# Antibody Fv variants against NADPH-dependent 7-cyano-7-deazaguanine reductase

Target, NADPH-dependent 7-cyano-7-deazaguanine reductase from *Chlorobium luteolum*: MKQEILEVFDNTYPDRDYTIEIVNPEFTSVCPKTGLPDFGTITVSYIPDKTCIELKSLKYYFLEFRNAGIFYENVTNRILDDLVAVSSPRSMTVRTEWKARGGITETVTVSHNASA

Starting Fv, with heavy and light chains each numbered sequentially: VH: EVQLLESGGGLVQPGGSLRLSCAASGFTVIDSYMSWVRQAPGKGLEWVSSIIWDLGPIYYADSVKGRFTISRDNSKNTLYLQMNSLRAEDTAVYYCARSGGDDDDDVSGLYVWGQGTTVTVSS VL: QAVLTQPASLSASPGASASLTCTLRSGIDVDWLHIYWYQQKPGSPPQYLLRYFSDSIKQQGSGVPSRFSGSKDASANAGILLISGLQSEDEADYYCMILYDLGWVFGGGTKLTVL

In silico complex, binder last:
């Protein structure tokens, strides 16, 4: 499972809310319908609770999708679920932006709130 | 009808160079995922290089990195493979193939092939 | 370790069925991949047969008879090309292929003999 790759480290400032924004402009997966590569930008924005996501492990976690046939909507939801499972953030939003041929672009946004 | 026609093969000495051409008709090369594939005599198929539409991400097999360059000329609707520092093991039939296109949502994966052009590297 | 493994040869009788396998290396999950199949006769370029991702997502090559079909065997981590109603003209080399790390990867090919 790709989730096992993810690592976390202690948040040394748990007494205040602050936002961490992580951008991967080089994400790739494979279209399940056509078999052609999809190229996207992933933005993860979260307020940590006890732990923060370790960036080197996150890089390898994203690379695990490079050959996977998965729809944009499904990959965006999967990434949110995996990141929430390992880091238990106060809140997190995952946004993906995809280049579509023919001038149509797609953005998918999924959010999690621990108090909701 | 979609067609691909390779040319530029021939006999060349080790260390030499050749440029292969693949003239396309029935579709636009710049809007396509294009590939070169080779087959040594009596051997299987080996992917060589691809160029992906628009922004042109380019990929090479490890066996040809640094020696071969894939490119295209939009005005001639033609794909190229510049082959430098040729070795005996580069001897093969070289095929041009269309791997996908902007105008064909349901078809991918080397679905149109040319007839091939033969490269022989021999002293 | 080879990314795709195919048996070197397979024989079957006219009218029978042949099941050609394409096994992925450990660590590559067939369920996430499109499996492409090609036929090659001596002296000719390969011909695209079909691709298979799932029963609902698959594509037959232009002019390829319906007796050629694709499937997957998840327990064997393999793609499968089934050729039913074998005819003498089906005698050929058959290659599987996947897109892997944005490069195409071929299996070693299976020589099918129809006796």
């Amino acid at each position: 499972m790709k989730q096992e790759i993810l690592e976390v480290f202690d948040n040394t400032y748990p007494d205040r809310d602050y936002t961490i924004e992580i951008v991967n402009p080089e994400f790739t997966s494979v279209c399940p319908k056509t078999g052609l590569p999809d190229f996207g930008t992933i933005t993860v924005s979260y307020i940590p609770d006890k732990t923060c996501i370790e960036l080197k492990s996150l890089k390898y976690y994203f690379l695990e999708f490079r050959n996977a046939g998965i729809f944009y909507e499904n990959v965006t939801n999967r990434i949110l679920d995996d990141l929430v499972a390992v880091s238990s953030p106060r809140s997190m939003t995952v946004r993906t932006e995809w280049k579509a041929r023919g001038g149509i672009t797609e953005t998918v946004t999924v959010s999690h709130n621990a108090s909701a | 009808e979609v067609q691909l026609l390779e040319s530029g093969g021939g006999l060349v000495q080790p260390g030499g160079s050749l440029r292969l051409s693949c003239a396309a008709s029935g579709f636009t090369v710049i809007d396509s995922y294009m590939s070169w594939v080779r087959q040594a005599p009596g051997k299987g198929l080996e992917w060589v290089s691809s160029i992906i539409w628009d922004l042109g991400p380019i990929y090479y097999a490890d066996s040809v990195k640094g020696r071969f360059t894939i490119s295209r000329d939009n005005s001639k609707n033609t794909l190229y493979l510049q082959m430098n520092s040729l070795r005996a093991e580069d001897t093969a039939v070289y095929y041009c193939a269309r791997s996908g296109g902007d105008d064909d949502d349901d078809v991918s994966g080397l679905y149109v092939w040319g007839q091939g052009t033969t490269v022989t590297v021999s002293s | 370790q080879a990314v795709l493994t195919q048996p070197a040869s397979l024989s079957a009788s006219p009218g029978a069925s042949a099941s050609l396998t394409c096994t992925l290396r450990s660590g590559i999950d067939v369920d996430w991949l499109h499996i492409y199949w090609y036929q090659q006769k001596p002296g000719s370029p390969p011909q695209y047969l079909l691709r298979y991702f799932s029963d609902s997502i698959k594509q037959q090559g232009s002019g390829v008879p319906s007796r050629f079909s694709g499937s997957k065997d998840a327990s064997a981590n393999a793609g499968i090309l089934l050729i039913s109603g074998l005819q003498s003209e089906d005698e050929a080399d058959y290659y599987c292929m996947i897109l892997y790390d944005l490069g195409w990867v071929f299996g070693g090919g299976t020589k099918l003999t129809v006796l």

All structures here were modeled, and every effect on binding is a prediction rather than a measurement.

## 1. Heavy Asp104→Pro

Heavy Asp104→Pro, in CDR-H3, probably lowered predicted affinity. The aspartate had grazed target Arg101, while proline made no lasting contact. Heavy Trp53 shifted from target Leu36 to Pro37, and light His34 lost its hydrogen bond to target Gly35. Proline restricts the backbone, so its effect may depend on the surrounding sequence. The starting design remained the parent sequence.

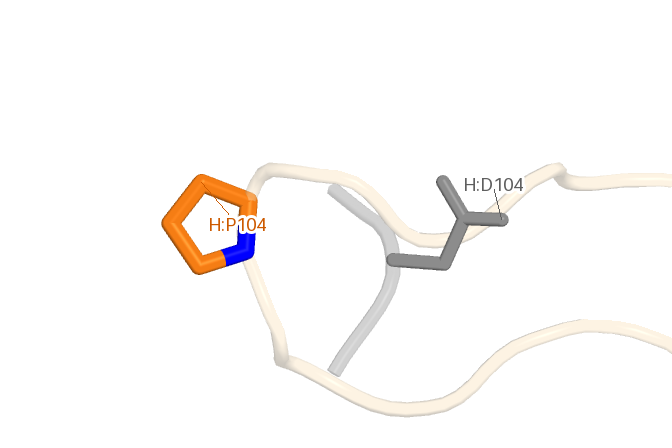
Heavy Asp104→Pro, with the old binder laid onto the new pose, the old side chain gray and the new one orange; target residues, blue in close-ups, are too distant to appear here. The close-ups each come from a single predicted structure, whose polar contacts are dashed; the text goes by what most predictions agree on, which may be fewer bonds.

## 2. Light Leu33→Phe

With the framework mutation light Leu33→Phe, computed binding went down. Leucine had rested against target Asn67, but the variant could not be placed reliably on the target. The larger ring may have fitted poorly among its existing neighbors. The parent sequence was kept.

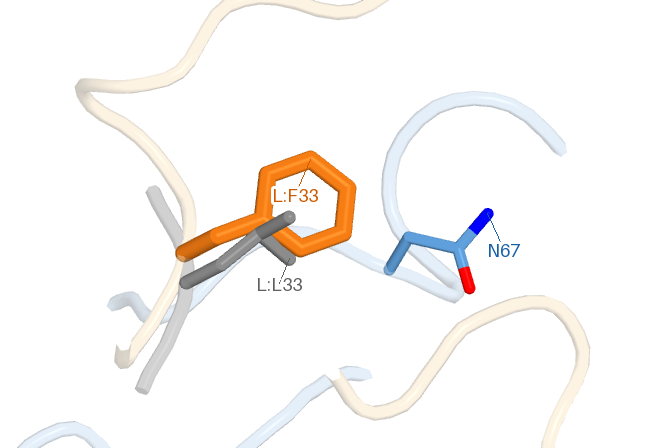
Light Leu33→Phe, shown with target Asn67.

## 3. Heavy Gly101→Glu + light His34→Asn + light Phe53→Tyr

Predicted affinity held about level with heavy Gly101→Glu + light His34→Asn + light Phe53→Tyr. The framework histidine had hydrogen-bonded to the target backbone at Cys31, Pro32 and Gly35; asparagine kept only the Pro32 bond. In CDR-L2, tyrosine preserved the ring packing on target Pro32 and Gly69 and added a hydrogen bond to the Gly69 backbone. Heavy position 101, in CDR-H3, had no stable contact either way. Gains and losses may have canceled, and nothing was carried forward.

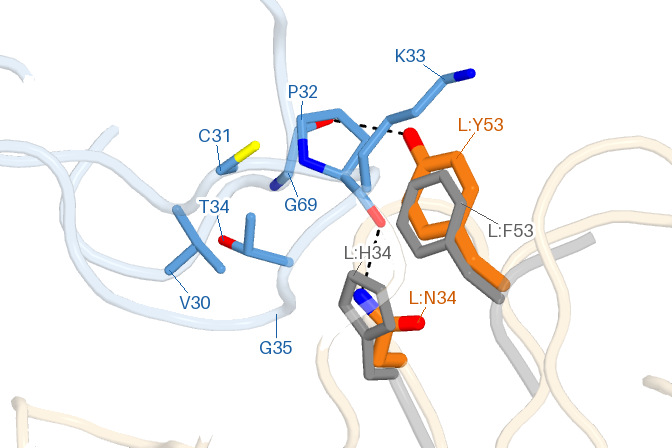
Light His34→Asn + light Phe53→Tyr, with target Val30 through Gly35 and Gly69.

## 4. Heavy Thr28→Asn + light His34→Asn

Heavy Thr28→Asn + light His34→Asn left computed binding essentially unchanged. Neither residue at the CDR-H1 position engaged the target. Light Asn34 again bonded only to target Pro32, while heavy Asp105 gained a salt bridge to target Lys33 and heavy Ile52 left target Phe39. The histidine's additional bonds therefore seemed dispensable. The parent sequence stayed as it was.

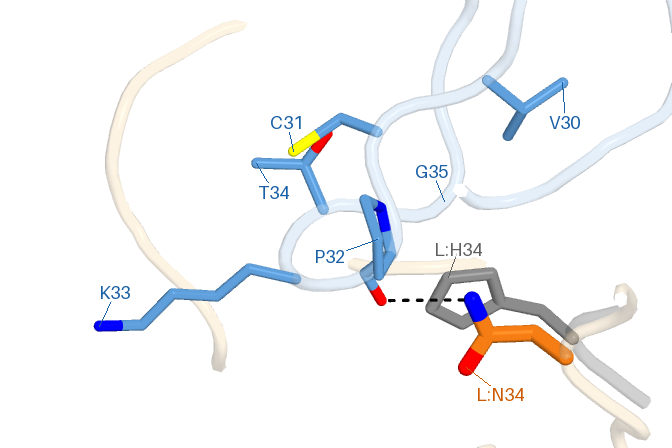
Light His34→Asn beside target Val30 through Gly35.

## 5. Heavy Trp53→Glu + heavy Asp102→Gln + light Trp32→Thr

For heavy Trp53→Glu + heavy Asp102→Gln + light Trp32→Thr, predicted affinity fell sharply, and no dependable model of the complex emerged. Heavy Trp53, in CDR-H2, had packed against target Leu36. Light Trp32, in the framework, had covered target Ala68 and Ile70 and shared a backbone hydrogen bond with Gly69. Heavy Asp102, in CDR-H3, had only brushed the target. Replacing large aromatic rings with smaller polar groups plausibly cost hydrophobic packing, although the mutations were not tested separately. All were dropped.

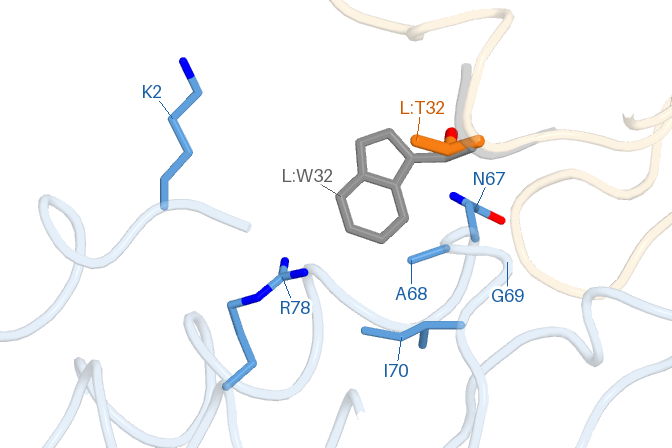
Light Trp32→Thr, with target Lys2, Asn67 through Ile70, and Arg78.

## 6. Light Tyr100→Ser

Computed binding probably went down with light Tyr100→Ser in CDR-L3. Tyrosine had lain against target Asn67, which the short serine scarcely reached. Neighboring light Asp101 also lost its salt bridge to target Arg66. These losses may have outweighed a new backbone hydrogen bond between heavy Asp102 and target Gly102. Tyrosine was retained.

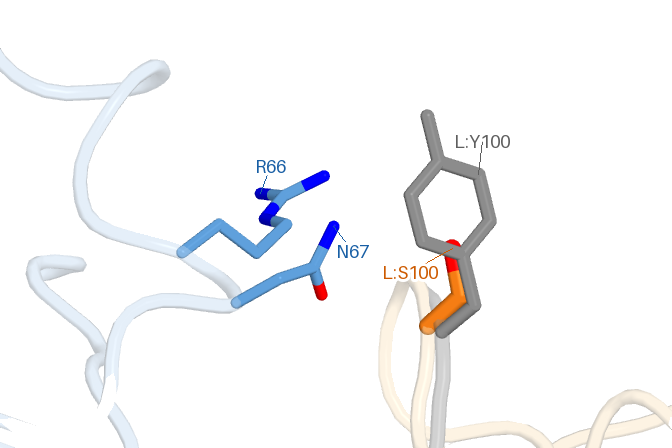
Light Tyr100→Ser near target Arg66 and Asn67.

## 7. Light Leu33→Phe + light His34→Asn

When light Leu33→Phe + light His34→Asn were combined, predicted affinity rose. Phenylalanine took over leucine's packing on target Asn67, and asparagine kept the bond to the target Pro32 backbone. Light Arg51 gained a hydrogen bond to that backbone too, and light Ile57 moved from target Lys33 to Phe71.

Phenylalanine alone had been unfavorable, and the earlier asparagine variants had been neutral. One reading is that the smaller neighbor let this framework segment accommodate the ring. The pair entered the parent sequence.

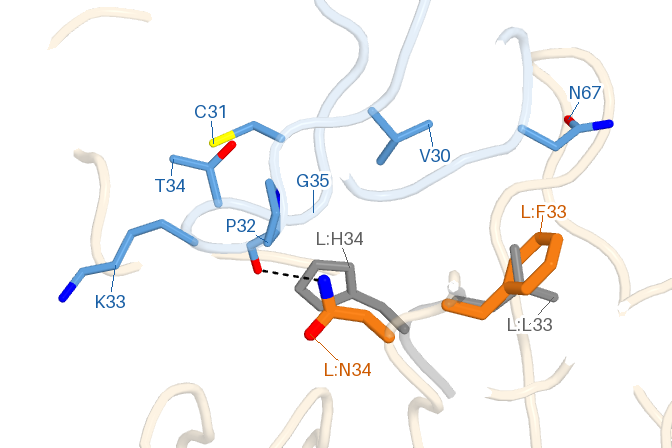
Light Leu33→Phe + light His34→Asn, with target Val30 through Gly35 and Asn67.

## 8. Heavy Asp102→Gln + light Asp101→Leu

Heavy Asp102→Gln + light Asp101→Leu sent computed binding down. In CDR-L3, leucine packed against target Arg66 and kept the backbone hydrogen bond to Asn67, but could supply neither aspartate's salt bridge to Arg66 nor its side-chain bond to Asn67. Heavy Gln102 bonded through its backbone to target Arg101 and Gly102, where aspartate had only skimmed Arg101. The lost charge pairing seemed the likelier cause, and neither mutation was kept.

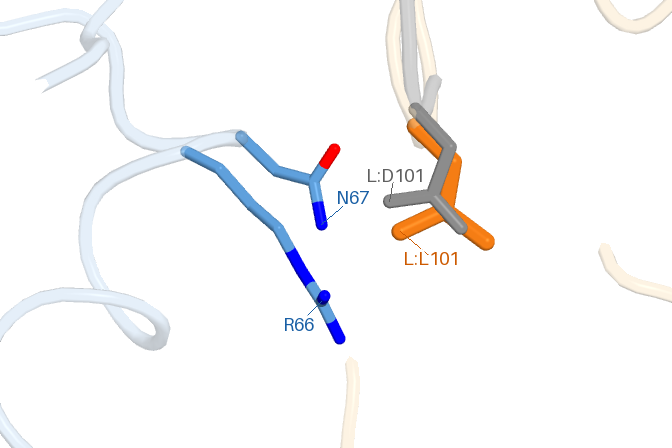
Light Asp101→Leu, shown with target Arg66 and Asn67.

## 9. Light Phe53→His + light Ile57→Trp

Predicted affinity fell steeply with light Phe53→His + light Ile57→Trp. Histidine held phenylalanine's contact with target Pro32 but lost Gly69. The framework tryptophan kept target Phe71 and exchanged Pro32 for Lys33. Light Trp32 also lost its bond to target Gly69 and its packing on Ile70. A more polar ring together with added bulk may have unsettled the fit across these two target loops. The parent sequence stood.

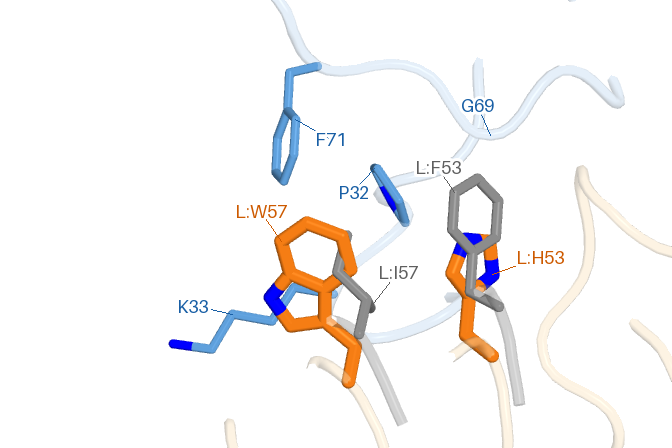
Light Phe53→His + light Ile57→Trp, with target Pro32, Lys33, Gly69 and Phe71.

## 10. Light Phe33→Val + light Phe53→Ile

After light Phe33→Val + light Phe53→Ile, computed binding went far down. Light Phe33 had packed against target Asn67, and light Phe53 against target Pro32 and Gly69. The variant's placement was too uncertain to assign new contacts. Smaller, beta-branched side chains may have lacked the reach to cover these loops, though either mutation could have dominated. Both were discarded.

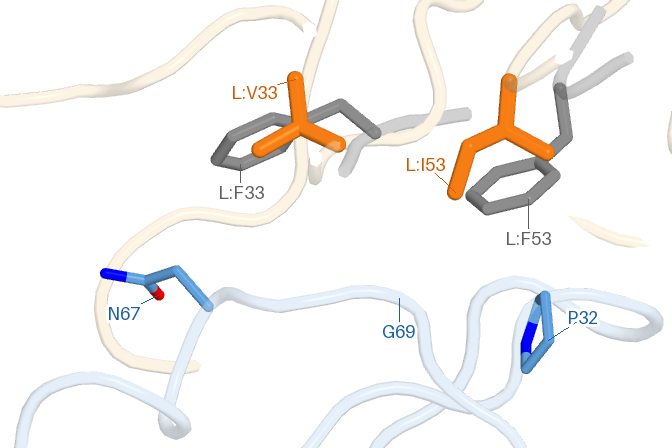
Light Phe33→Val + light Phe53→Ile, with target Pro32, Asn67 and Gly69.

## 11. Heavy Asp104→Pro + heavy Gly109→Ser + heavy Leu110→Met

Heavy Asp104→Pro + heavy Gly109→Ser + heavy Leu110→Met, all in CDR-H3, raised predicted affinity slightly. None of the old residues had a persistent target contact, and of the new ones only proline grazed target Gly102. The contacts did not explain the gain. Since proline alone had probably been unfavorable in the starting design, its companions or the altered light chain may have mattered. All three joined the parent sequence.

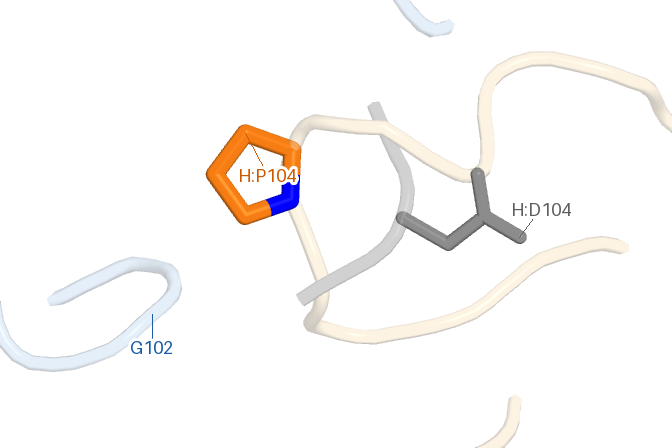
Heavy Asp104→Pro near target Gly102, with the old binder overlaid on the new pose.

## 12. Heavy Ser108→Asp

Computed binding went up with heavy Ser108→Asp in CDR-H3. Serine had touched target Thr34 and Leu36 in the starting design but no longer did so steadily, and aspartate likewise had no stable partner. Elsewhere, heavy Asp103 gained packing on target Gly102, and heavy Asp105 formed a salt bridge with target Lys33. The benefit was presumably indirect, through loop shape or added negative charge near a basic patch. This variant became the parent sequence.

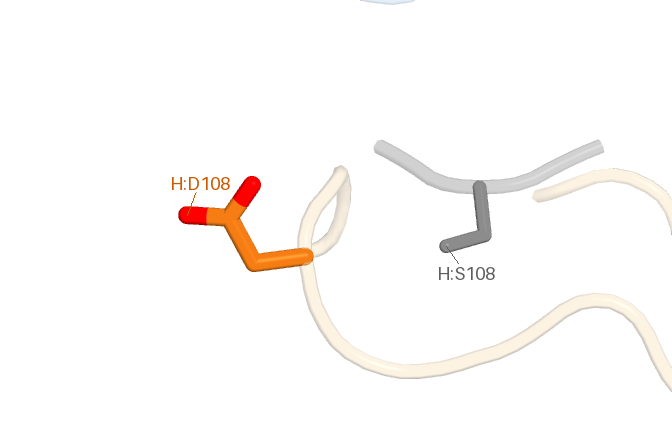
Heavy Ser108→Asp, with the old binder overlaid on the new pose and no target residue near enough to draw.

## 13. Heavy Ser99→Phe + heavy Asp105→Glu

The CDR-H3 pair heavy Ser99→Phe + heavy Asp105→Glu made little difference to predicted affinity. Phenylalanine, like serine, only brushed target Leu36. Glutamate lost the salt bridge to target Lys33, and heavy Asp102 lost its backbone bonds to target Arg101 and Gly102. Those interactions were either modest in value or offset by new light-chain packing on target Gly69 and Lys33. The pair was not adopted.

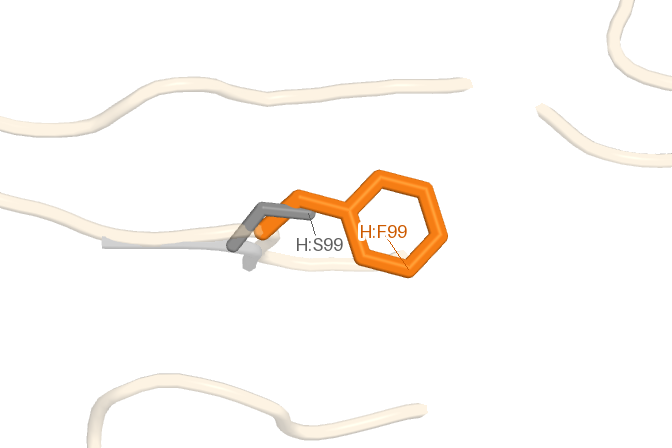
Heavy Ser99→Phe, with no target residue close enough to be shown.

## 14. Heavy Gly101→Asp + light Phe53→Tyr

With heavy Gly101→Asp + light Phe53→Tyr, computed binding stayed about the same. Aspartate made the same glancing contacts as glycine with target Leu36 and Arg101. Tyrosine again kept the ring packing and added a hydrogen bond to the target Gly69 backbone. Together with variant 3, this suggested that the ring mattered more than the hydroxyl. The parent sequence was unchanged.

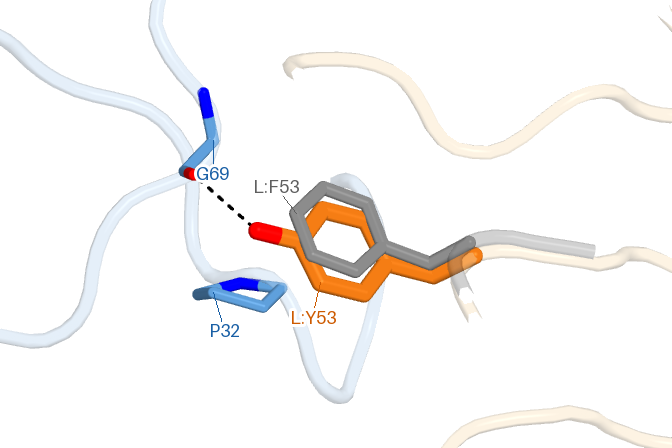
Light Phe53→Tyr beside target Pro32 and Gly69.

## 15. Heavy Trp53→Gln + heavy Pro104→Thr + heavy Asp105→Thr

Predicted affinity fell with heavy Trp53→Gln + heavy Pro104→Thr + heavy Asp105→Thr. Tryptophan had packed against target Leu36 and Arg101, whereas glutamine hardly reached Arg101. The threonines gave up proline's packing on target Arg101 and aspartate's salt bridge to Lys33. Because variant 13 had tolerated losing that bridge, reduced packing seemed the more likely cause, though no mutation was isolated. The variant was set aside.

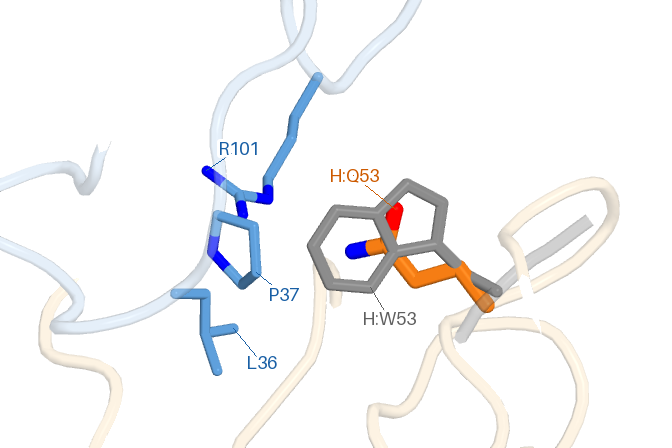
Heavy Trp53→Gln, with target Leu36, Pro37 and Arg101.

## The final design and what the predictions favor

Variant 12 was the best overall, with computed binding far above the start and a moderately confident modeled interface. It carried light Leu33→Phe + His34→Asn and heavy Asp104→Pro + Ser108→Asp + Gly109→Ser + Leu110→Met.

Final sequence: VH: EVQLLESGGGLVQPGGSLRLSCAASGFTVIDSYMSWVRQAPGKGLEWVSSIIWDLGPIYYADSVKGRFTISRDNSKNTLYLQMNSLRAEDTAVYYCARSGGDDPDDVDSMYVWGQGTTVTVSS VL: QAVLTQPASLSASPGASASLTCTLRSGIDVDWFNIYWYQQKPGSPPQYLLRYFSDSIKQQGSGVPSRFSGSKDASANAGILLISGLQSEDEADYYCMILYDLGWVFGGGTKLTVL

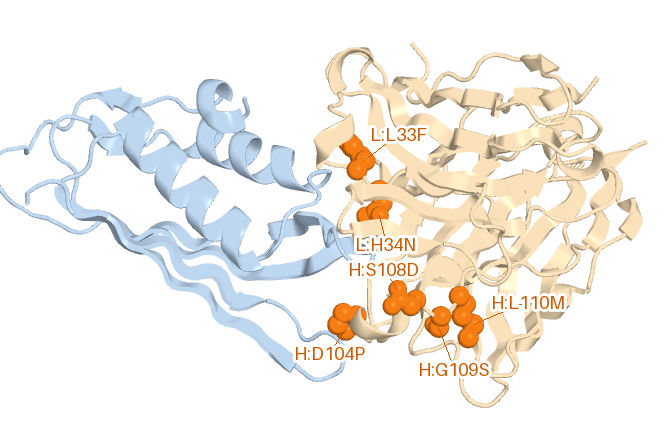
The whole final complex, with the target pale blue, the binder pale orange and side chains that differ from the start as orange spheres.

The predictions favor aromatic cover over the target's loops: light Trp32 on target Ala68 and Ile70, light Phe33 and probably Tyr100 on target Asn67, and phenylalanine or tyrosine at light 53 on target Pro32 and Gly69. Light Phe33 was favored only alongside the smaller Asn34. On the target's hydrophobic strand residues Leu36, Pro37 and Phe39, the final model placed heavy Tyr33, Ile52, Trp53 and Pro57 with light Leu99, Leu102 and Trp104; of these, only heavy Trp53 was varied.

Among polar contacts, the predictions favor aspartate at light 101, facing target Arg66 and Asn67. They also favor an acidic CDR-H3 near target Lys33 and Arg101, including heavy Asp108 despite its lack of direct contact.

They argue against neutralizing light Asp101, exchanging the interface aromatics for smaller polar or branched residues, and combining light His53 with Trp57, although most of that evidence came from grouped mutations. Preserving the aromatic packing appears to matter more to predicted affinity than adding hydrogen bonds to the target backbone.